Target, a bacterial NADP-dependent oxidoreductase domain-containing protein: MRAVLFKNGRRVCPIGQGTYLMGRRRSEEVRALRRGVELGMEVIDTAEMYGTEDLVGEAVRGCRERAFLVSKVLPENADYAGTKRACEGSLRRLGTDYIDLYLLHWKGSFPISETVRAMAELKREERSMWRKISAALMWS

Starting binder, a nanobody: QVQLVESGGGLVQAEGSLRLSCLVSGDVDELVYVGWYRQAPGKQREFVARIIGVNKLEYADSVRGRFTISKDNSKKTLYLQMGSLQPEDTAVYYCRLLDGGEYWGQGTQVTVSS

Predicted structure:
Amino acid sequence: MRAVLFKNGRRVCPIGQGTYLMGRRRSEEVRALRRGVELGMEVIDTAEMYGTEDLVGEAVRGCRERAFLVSKVLPENADYAGTKRACEGSLRRLGTDYIDLYLLHWKGSFPISETVRAMAELKREERSMWRKISAALMWS
Amino acid sequence: QVQLVESGGGLVQAEGSLRLSCLVSGDVDELVYVGWYRQAPGKQREFVARIIGVNKLEYADSVRGRFTISKDNSKKTLYLQMGSLQPEDTAVYYCRLLDGGEYWGQGTQVTVSS
């Protein structure tokens, strides 16, 4: 394993929990995500595309600080103003005032510079509290 | 390999109803991010309705309360039930899927006469 994640000076296990297609058995899925965090799988991967951000928010209620939340903006939303609106939507659905890592889901038609500029502002506003910016945009 | 084919369009009188279908074929396990868009003559393509994930629904303000989106994953089919149709709903309606890529159907014409 070559990637290392940190939160508040503590190493976070990069092997985490995906949420794609969750929602059919919400109570069980919420419990599984919470249990995973307790067992050291603290990374939870979601996205505005998955429709699982509210479920993740429920799972981490009461233990938000232990979780490392990853969410993503869709390329169609990823101009400067759109990225900021999408992040606000994700924060609202997650029920939290910060996201640990916020990504562009894949490259679309807007210049990446607009997306990066919006994310830089979000970091200064501490709405996206990613402490280490991955140079890798999600595109696989 | 993924194809989307719309059907169910046609000519209908104002206040009438139509049901559009979009059949998805190819290597797709689940309809996770799917929706309908439309394009009227001389206008840009606009969002109509979509399903996100298992059951999150979104509608454009102009169709909320009149249109209902739904899906049947076992049949790989997306639906749009359109009620209280008005002449301004006249457009080509397109199905859209995100699944490892962006896929569009070729569209089906809906024409609402007064």

The site combines a target loop running from Tyr20 to Arg24, hydrophobic side chains at Met49, Leu74 and Trp106, and charges at Arg26, Asp54 and Glu76. All three of the nanobody's CDR loops reach it. Numbering runs sequentially along each chain, without an antibody scheme. Every structure and binding change described here comes from computation, not experiment.

## Round 1: E30W and V54T

The binder's Glu30 touches target Leu21 and forms a salt bridge with Arg24, while its Val54 rests against target Gly23 and Arg24. Replacing both is predicted to weaken binding. Trp30 keeps the Leu21 contact, and Thr54 hydrogen-bonds to the target's Met22 backbone, but this may not repay the lost salt bridge. The starting design remains the current lead.

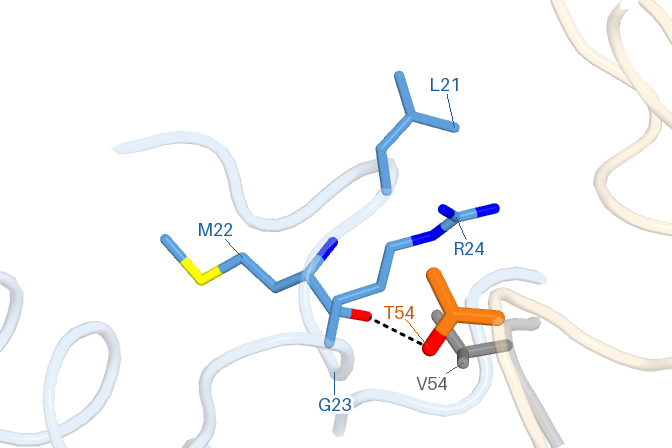
V54T beside target Leu21 to Arg24, with the old side chain gray, the new one orange and the target blue. Dashes in these pictures mark polar contacts in a single prediction; some don't hold up in repeat predictions, and the text doesn't count them.

## Round 2: G53I, K56H and R96N

Binder Gly53 grazes target Met49 and Tyr50. Binder Lys56 pairs with target Asp54, near Gly51 and Arg26, and binder Arg96 pairs with target Glu76. The variant comes out far behind in the prediction. It has no reliable pose, so crowding at position 53 and the removal of salt bridges are only possible causes.

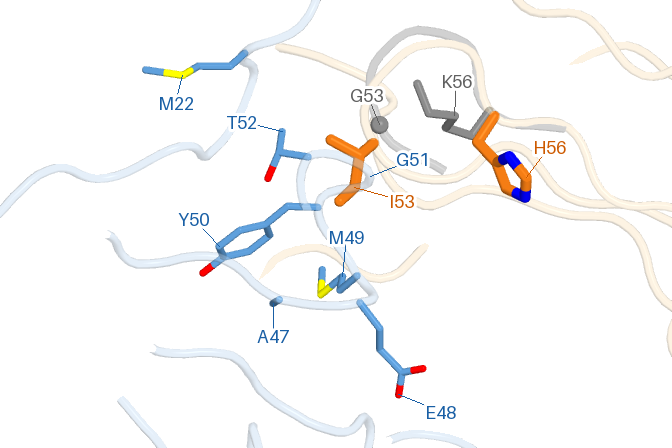
K56H and G53I laid onto the lead's pose, near target Met22 and Ala47 to Thr52.

## Round 3: G53S and L98M

Gly53 changes again, along with the binder's Leu98, which lies against target Leu74 and Trp106. The pair is predicted to be very harmful. Met98 retains Trp106, Ser53 hydrogen-bonds to the target's Tyr50 backbone, and binder Tyr33 bonds to target Glu76. However, binder Ile52 loses target Met49, suggesting a costly shift of CDR2.

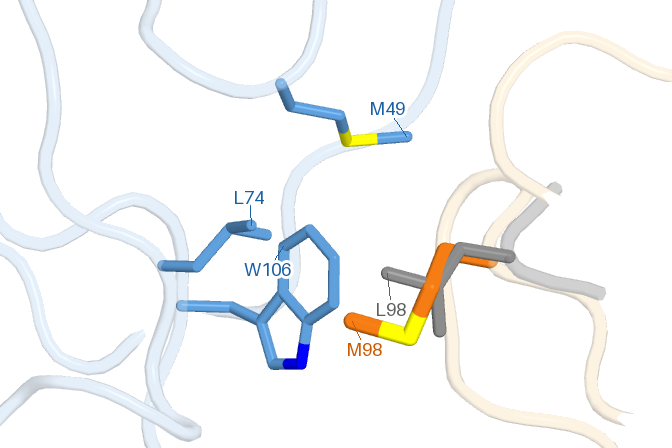
L98M with target Met49, Leu74 and Trp106.

## Round 4: V54G and D99Y

Binder Val54 covers target Gly23 and Arg24, whereas binder Asp99 only brushes target Tyr20. These replacements are computed to be strongly unfavorable. Neither new residue holds a lasting contact, and binder Glu30 slips off target Leu21. Removing the valine side chain plausibly loosens the hold on this loop, though Tyr99 may contribute.

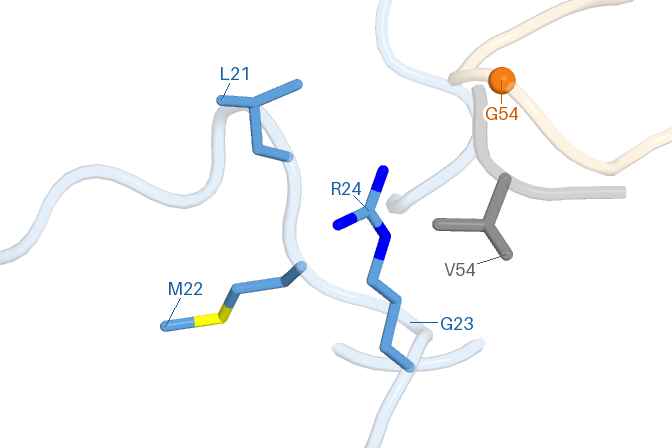
V54G beside target Leu21 to Arg24.

## Round 5: R50E

The binder's Arg50 sits at the fringe of target Glu76. Reversing its charge is predicted to diminish binding. Glu50 makes no stable contact, and despite gains elsewhere, the salt bridge from binder Glu30 to target Arg24 disappears. An acid probably sits poorly so near Glu76.

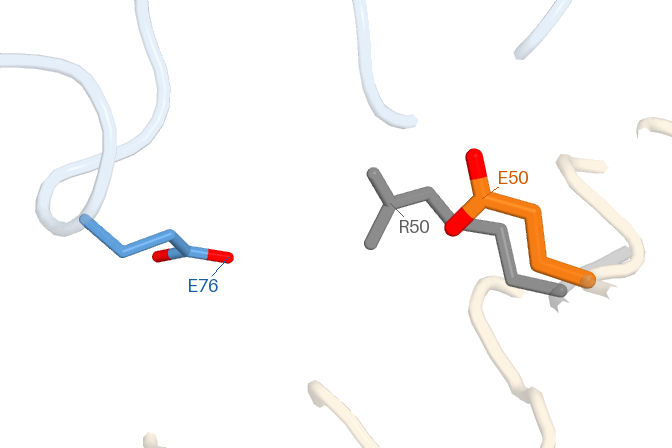
R50E and target Glu76.

## Round 6: L98M

Binder Leu98, against target Leu74 and Trp106, now changes alone. The replacement is predicted to strengthen binding, and the variant becomes the current lead. Met98 touches Trp106 and Glu76, and binder Tyr33 gains a hydrogen bond to Glu76. The flexible, unbranched methionine may fit this surface better. The result also points to G53S as the liability in round 3.

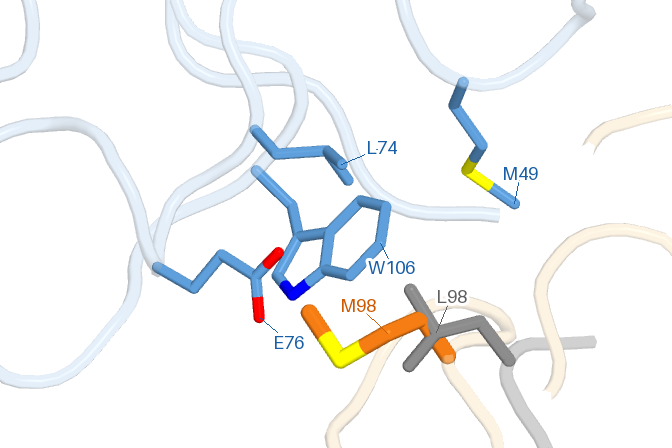
L98M among target Met49, Leu74, Glu76 and Trp106.

## Round 7: G53Q and D99L

Both binder residues make only glancing contacts, Gly53 with target Met49 and Tyr50, and Asp99 with target Met49 and Trp106. Predicted binding is much weaker, and the model cannot place the variant with confidence. Position 53 may lack room for a side chain, or need glycine's backbone freedom, although D99L could share the blame.

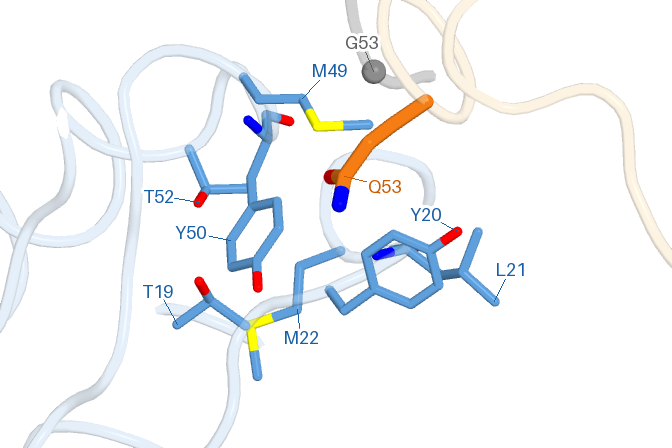
G53Q near target Thr19 to Met22, Met49, Tyr50 and Thr52.

## Round 8: E30I, R50S and R96Q

In the current lead, Glu30 touches target Leu21, and Arg50 and Arg96 face target Glu76, with Arg96 forming a salt bridge. The combination is predicted to be severely harmful. No dependable pose emerges, but stripping both positive charges from around Glu76 is a plausible cause.

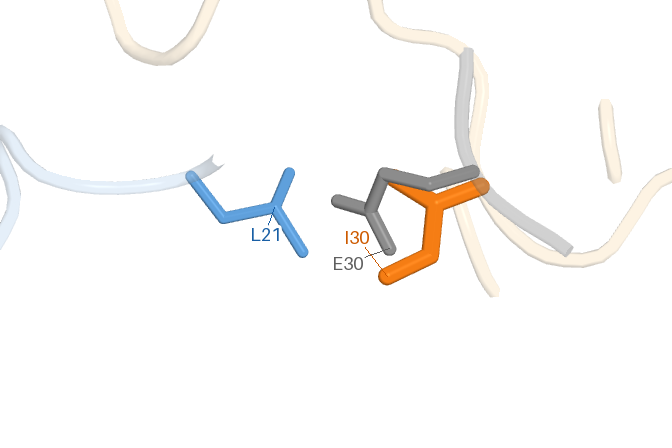
E30I laid onto the lead's pose, beside target Leu21.

## Round 9: G53F and V54Y

Binder Gly53 skims target Met49 and Tyr50, and binder Val54 now contacts target Leu21 and Arg24. The prediction puts this variant far behind, with its placement uncertain. Adjacent aromatic rings may be too bulky for this part of CDR2.

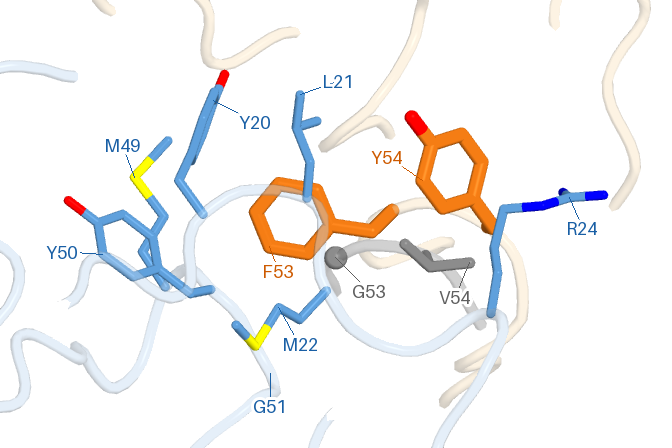
V54Y and G53F near target Tyr20 to Met22, Arg24 and Met49 to Gly51.

## Round 10: E30Y, V32I and R96T

Binder Glu30 touches target Leu21, binder Val32 touches target Tyr20, and binder Arg96 pairs with target Glu76. Together the replacements are predicted to boost binding, and all enter the current lead. Tyr30 lies against Leu21, Ile32 reaches both Tyr20 and Met49, and binder Lys56 hydrogen-bonds to the target's Gly51 backbone. Thr96 gives up the salt bridge, so better hydrophobic coverage by CDR1 may outweigh that loss, though no single replacement can be credited.

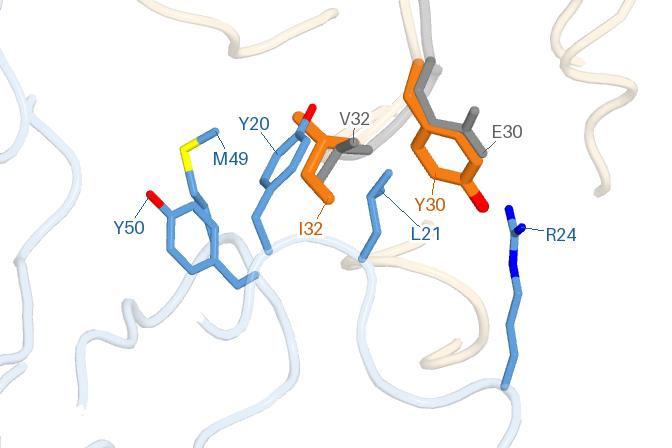
V32I and E30Y with target Tyr20, Leu21, Arg24, Met49 and Tyr50.

## Round 11: Y30E, G100F and E102D

The binder's Tyr30 rests on target Leu21, its Gly100 grazes target Trp106, and its Glu102 lies near the like-charged target Glu76. The set is computed to be highly unfavorable. Phe100 meets Trp106 and Glu30 still touches Leu21, but Asp102 makes no lasting contact and the Lys56 backbone bond is lost. Trading a ring for a charge beside Leu21 may be part of the cost.

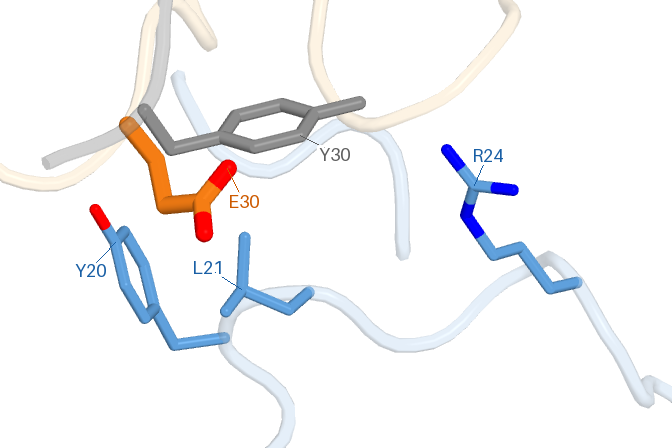
Y30E near target Tyr20, Leu21 and Arg24.

## Round 12: I32L, Y33F and N55T

Binder Ile32 contacts target Tyr20 and Met49, binder Tyr33 covers target Met49 and Leu74, and binder Asn55 hydrogen-bonds to the target's Gly23 backbone. These conservative changes are predicted to weaken binding greatly. Leu32 and Phe33 keep the hydrophobic contacts, and Leu32 adds target Tyr50. Yet Thr55 lacks the Gly23 bond, binder Val54 leaves Gly23, and Lys56 loses its backbone bond, so a loosened CDR2 may be responsible.

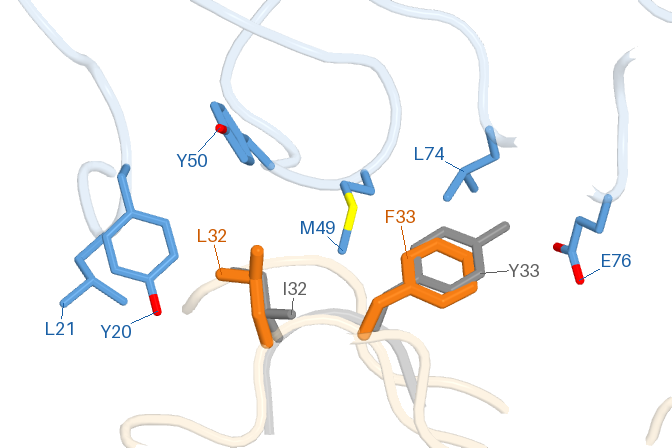
I32L and Y33F with target Tyr20, Leu21, Met49, Tyr50, Leu74 and Glu76.

## Round 13: I32F, M98L and D99Y

Binder Ile32 sits against target Tyr20 and Met49, binder Met98 against target Glu76 and Trp106, and binder Asp99 just reaches target Met49 and Trp106. Predicted binding diminishes sharply, and no trustworthy pose is found. Reversing round 6 probably hurts, and the new rings may crowd the interface.

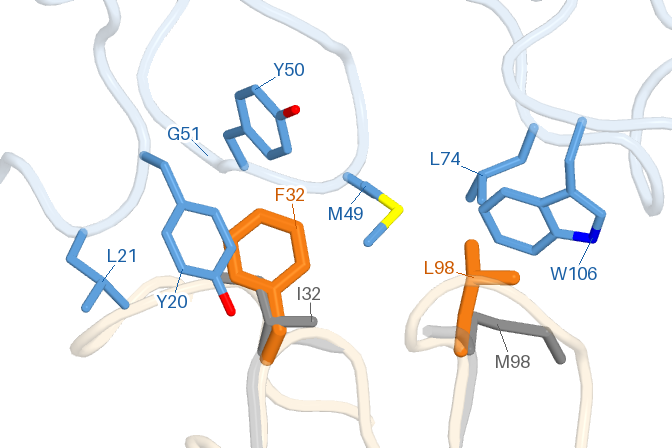
M98L and I32F laid onto the lead's pose, near target Tyr20, Leu21, Met49, Leu74 and Trp106.

## Round 14: Y33F, I52T and G100N

Binder Tyr33 and Ile52 both touch target Met49, Tyr33 also meets Leu74, and binder Gly100 brushes target Trp106. This variant falls far behind in the prediction. The new residues make similar contacts and Lys56 loses its backbone bond, which hardly explains so large a drop. Phe33 does lack the hydroxyl that can bond to target Glu76, and Thr52 offers Met49 less hydrophobic surface.

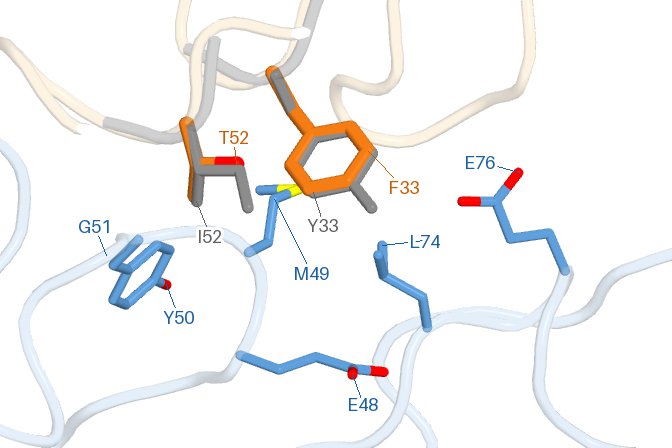
Y33F and I52T with target Glu48 to Gly51, Leu74 and Glu76.

## Round 15: T96K and G100F

Binder Thr96 has no stable partner, and binder Gly100 only skims target Trp106. The pair is predicted to be helpful and joins the current lead. Lys96 restores a salt bridge to target Glu76, while Phe100 lies against target Trp106 and Trp139. Charge pairing and aromatic contact both plausibly help, even as the Lys56 backbone bond disappears. Phe100 also appeared in round 11, so its accompanying replacements evidently matter.

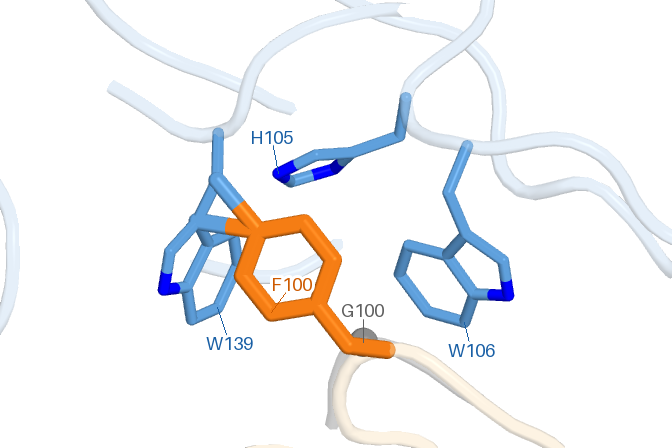
G100F with target His105, Trp106 and Trp139.

## Round 16: Y30L

The binder's Tyr30 rests against target Leu21. Substituting leucine is computed to be unfavorable, so tyrosine stays. Leu30 still touches Leu21, and the contacts alone do not explain the difference. Tyrosine's flat ring may fit better, although the still larger tryptophan was part of an unfavorable pair in round 1.

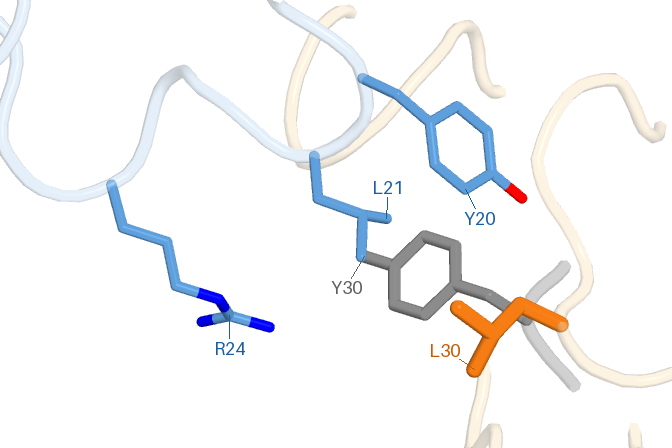
Y30L near target Tyr20, Leu21 and Arg24.

## What the predictions favor

The best design comes from round 15 and carries E30Y, V32I, R96K, L98M and G100F. It is predicted to bind far better than the starting nanobody, with a confidently modelled interface.

Final binder: QVQLVESGGGLVQAEGSLRLSCLVSGDVDYLIYVGWYRQAPGKQREFVARIIGVNKLEYADSVRGRFTISKDNSKKTLYLQMGSLQPEDTAVYYCKLMDFGEYWGQGTQVTVSS

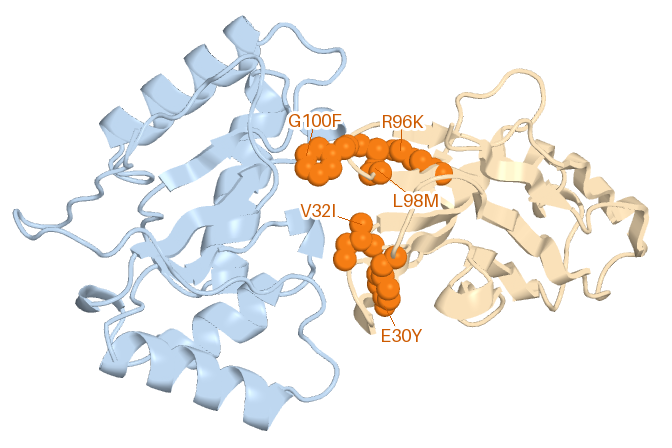
The final complex, with the target pale blue, the binder pale orange and the side chains that differ from the start as orange spheres.

The predictions favor broad hydrophobic coverage. Binder Tyr30 and Ile32 cover target Leu21 and Tyr20, while binder Ile32, Tyr33 and Ile52 surround target Met49. A flexible Met98 and an aromatic Phe100 on the binder meet target Trp106, with Phe100 extending to Trp139. Only Met98 and Tyr30 have support from single replacements.

Around that core, the modelled interface pairs binder Lys96 and the Tyr33 hydroxyl with target Glu76, and binder Lys56 with target Asp54. The binder's compact Val54 and hydrogen-bonding Asn55 hold the target loop at Gly23.

The predictions argue against an acid at binder position 50 and against replacing Gly53, since every variant with a side chain there fell far behind. Hydrophobic replacements of binder Asp99 also fared poorly, though never alone. An added hydrogen bond is no guarantee of better predicted binding when nearby contacts are lost.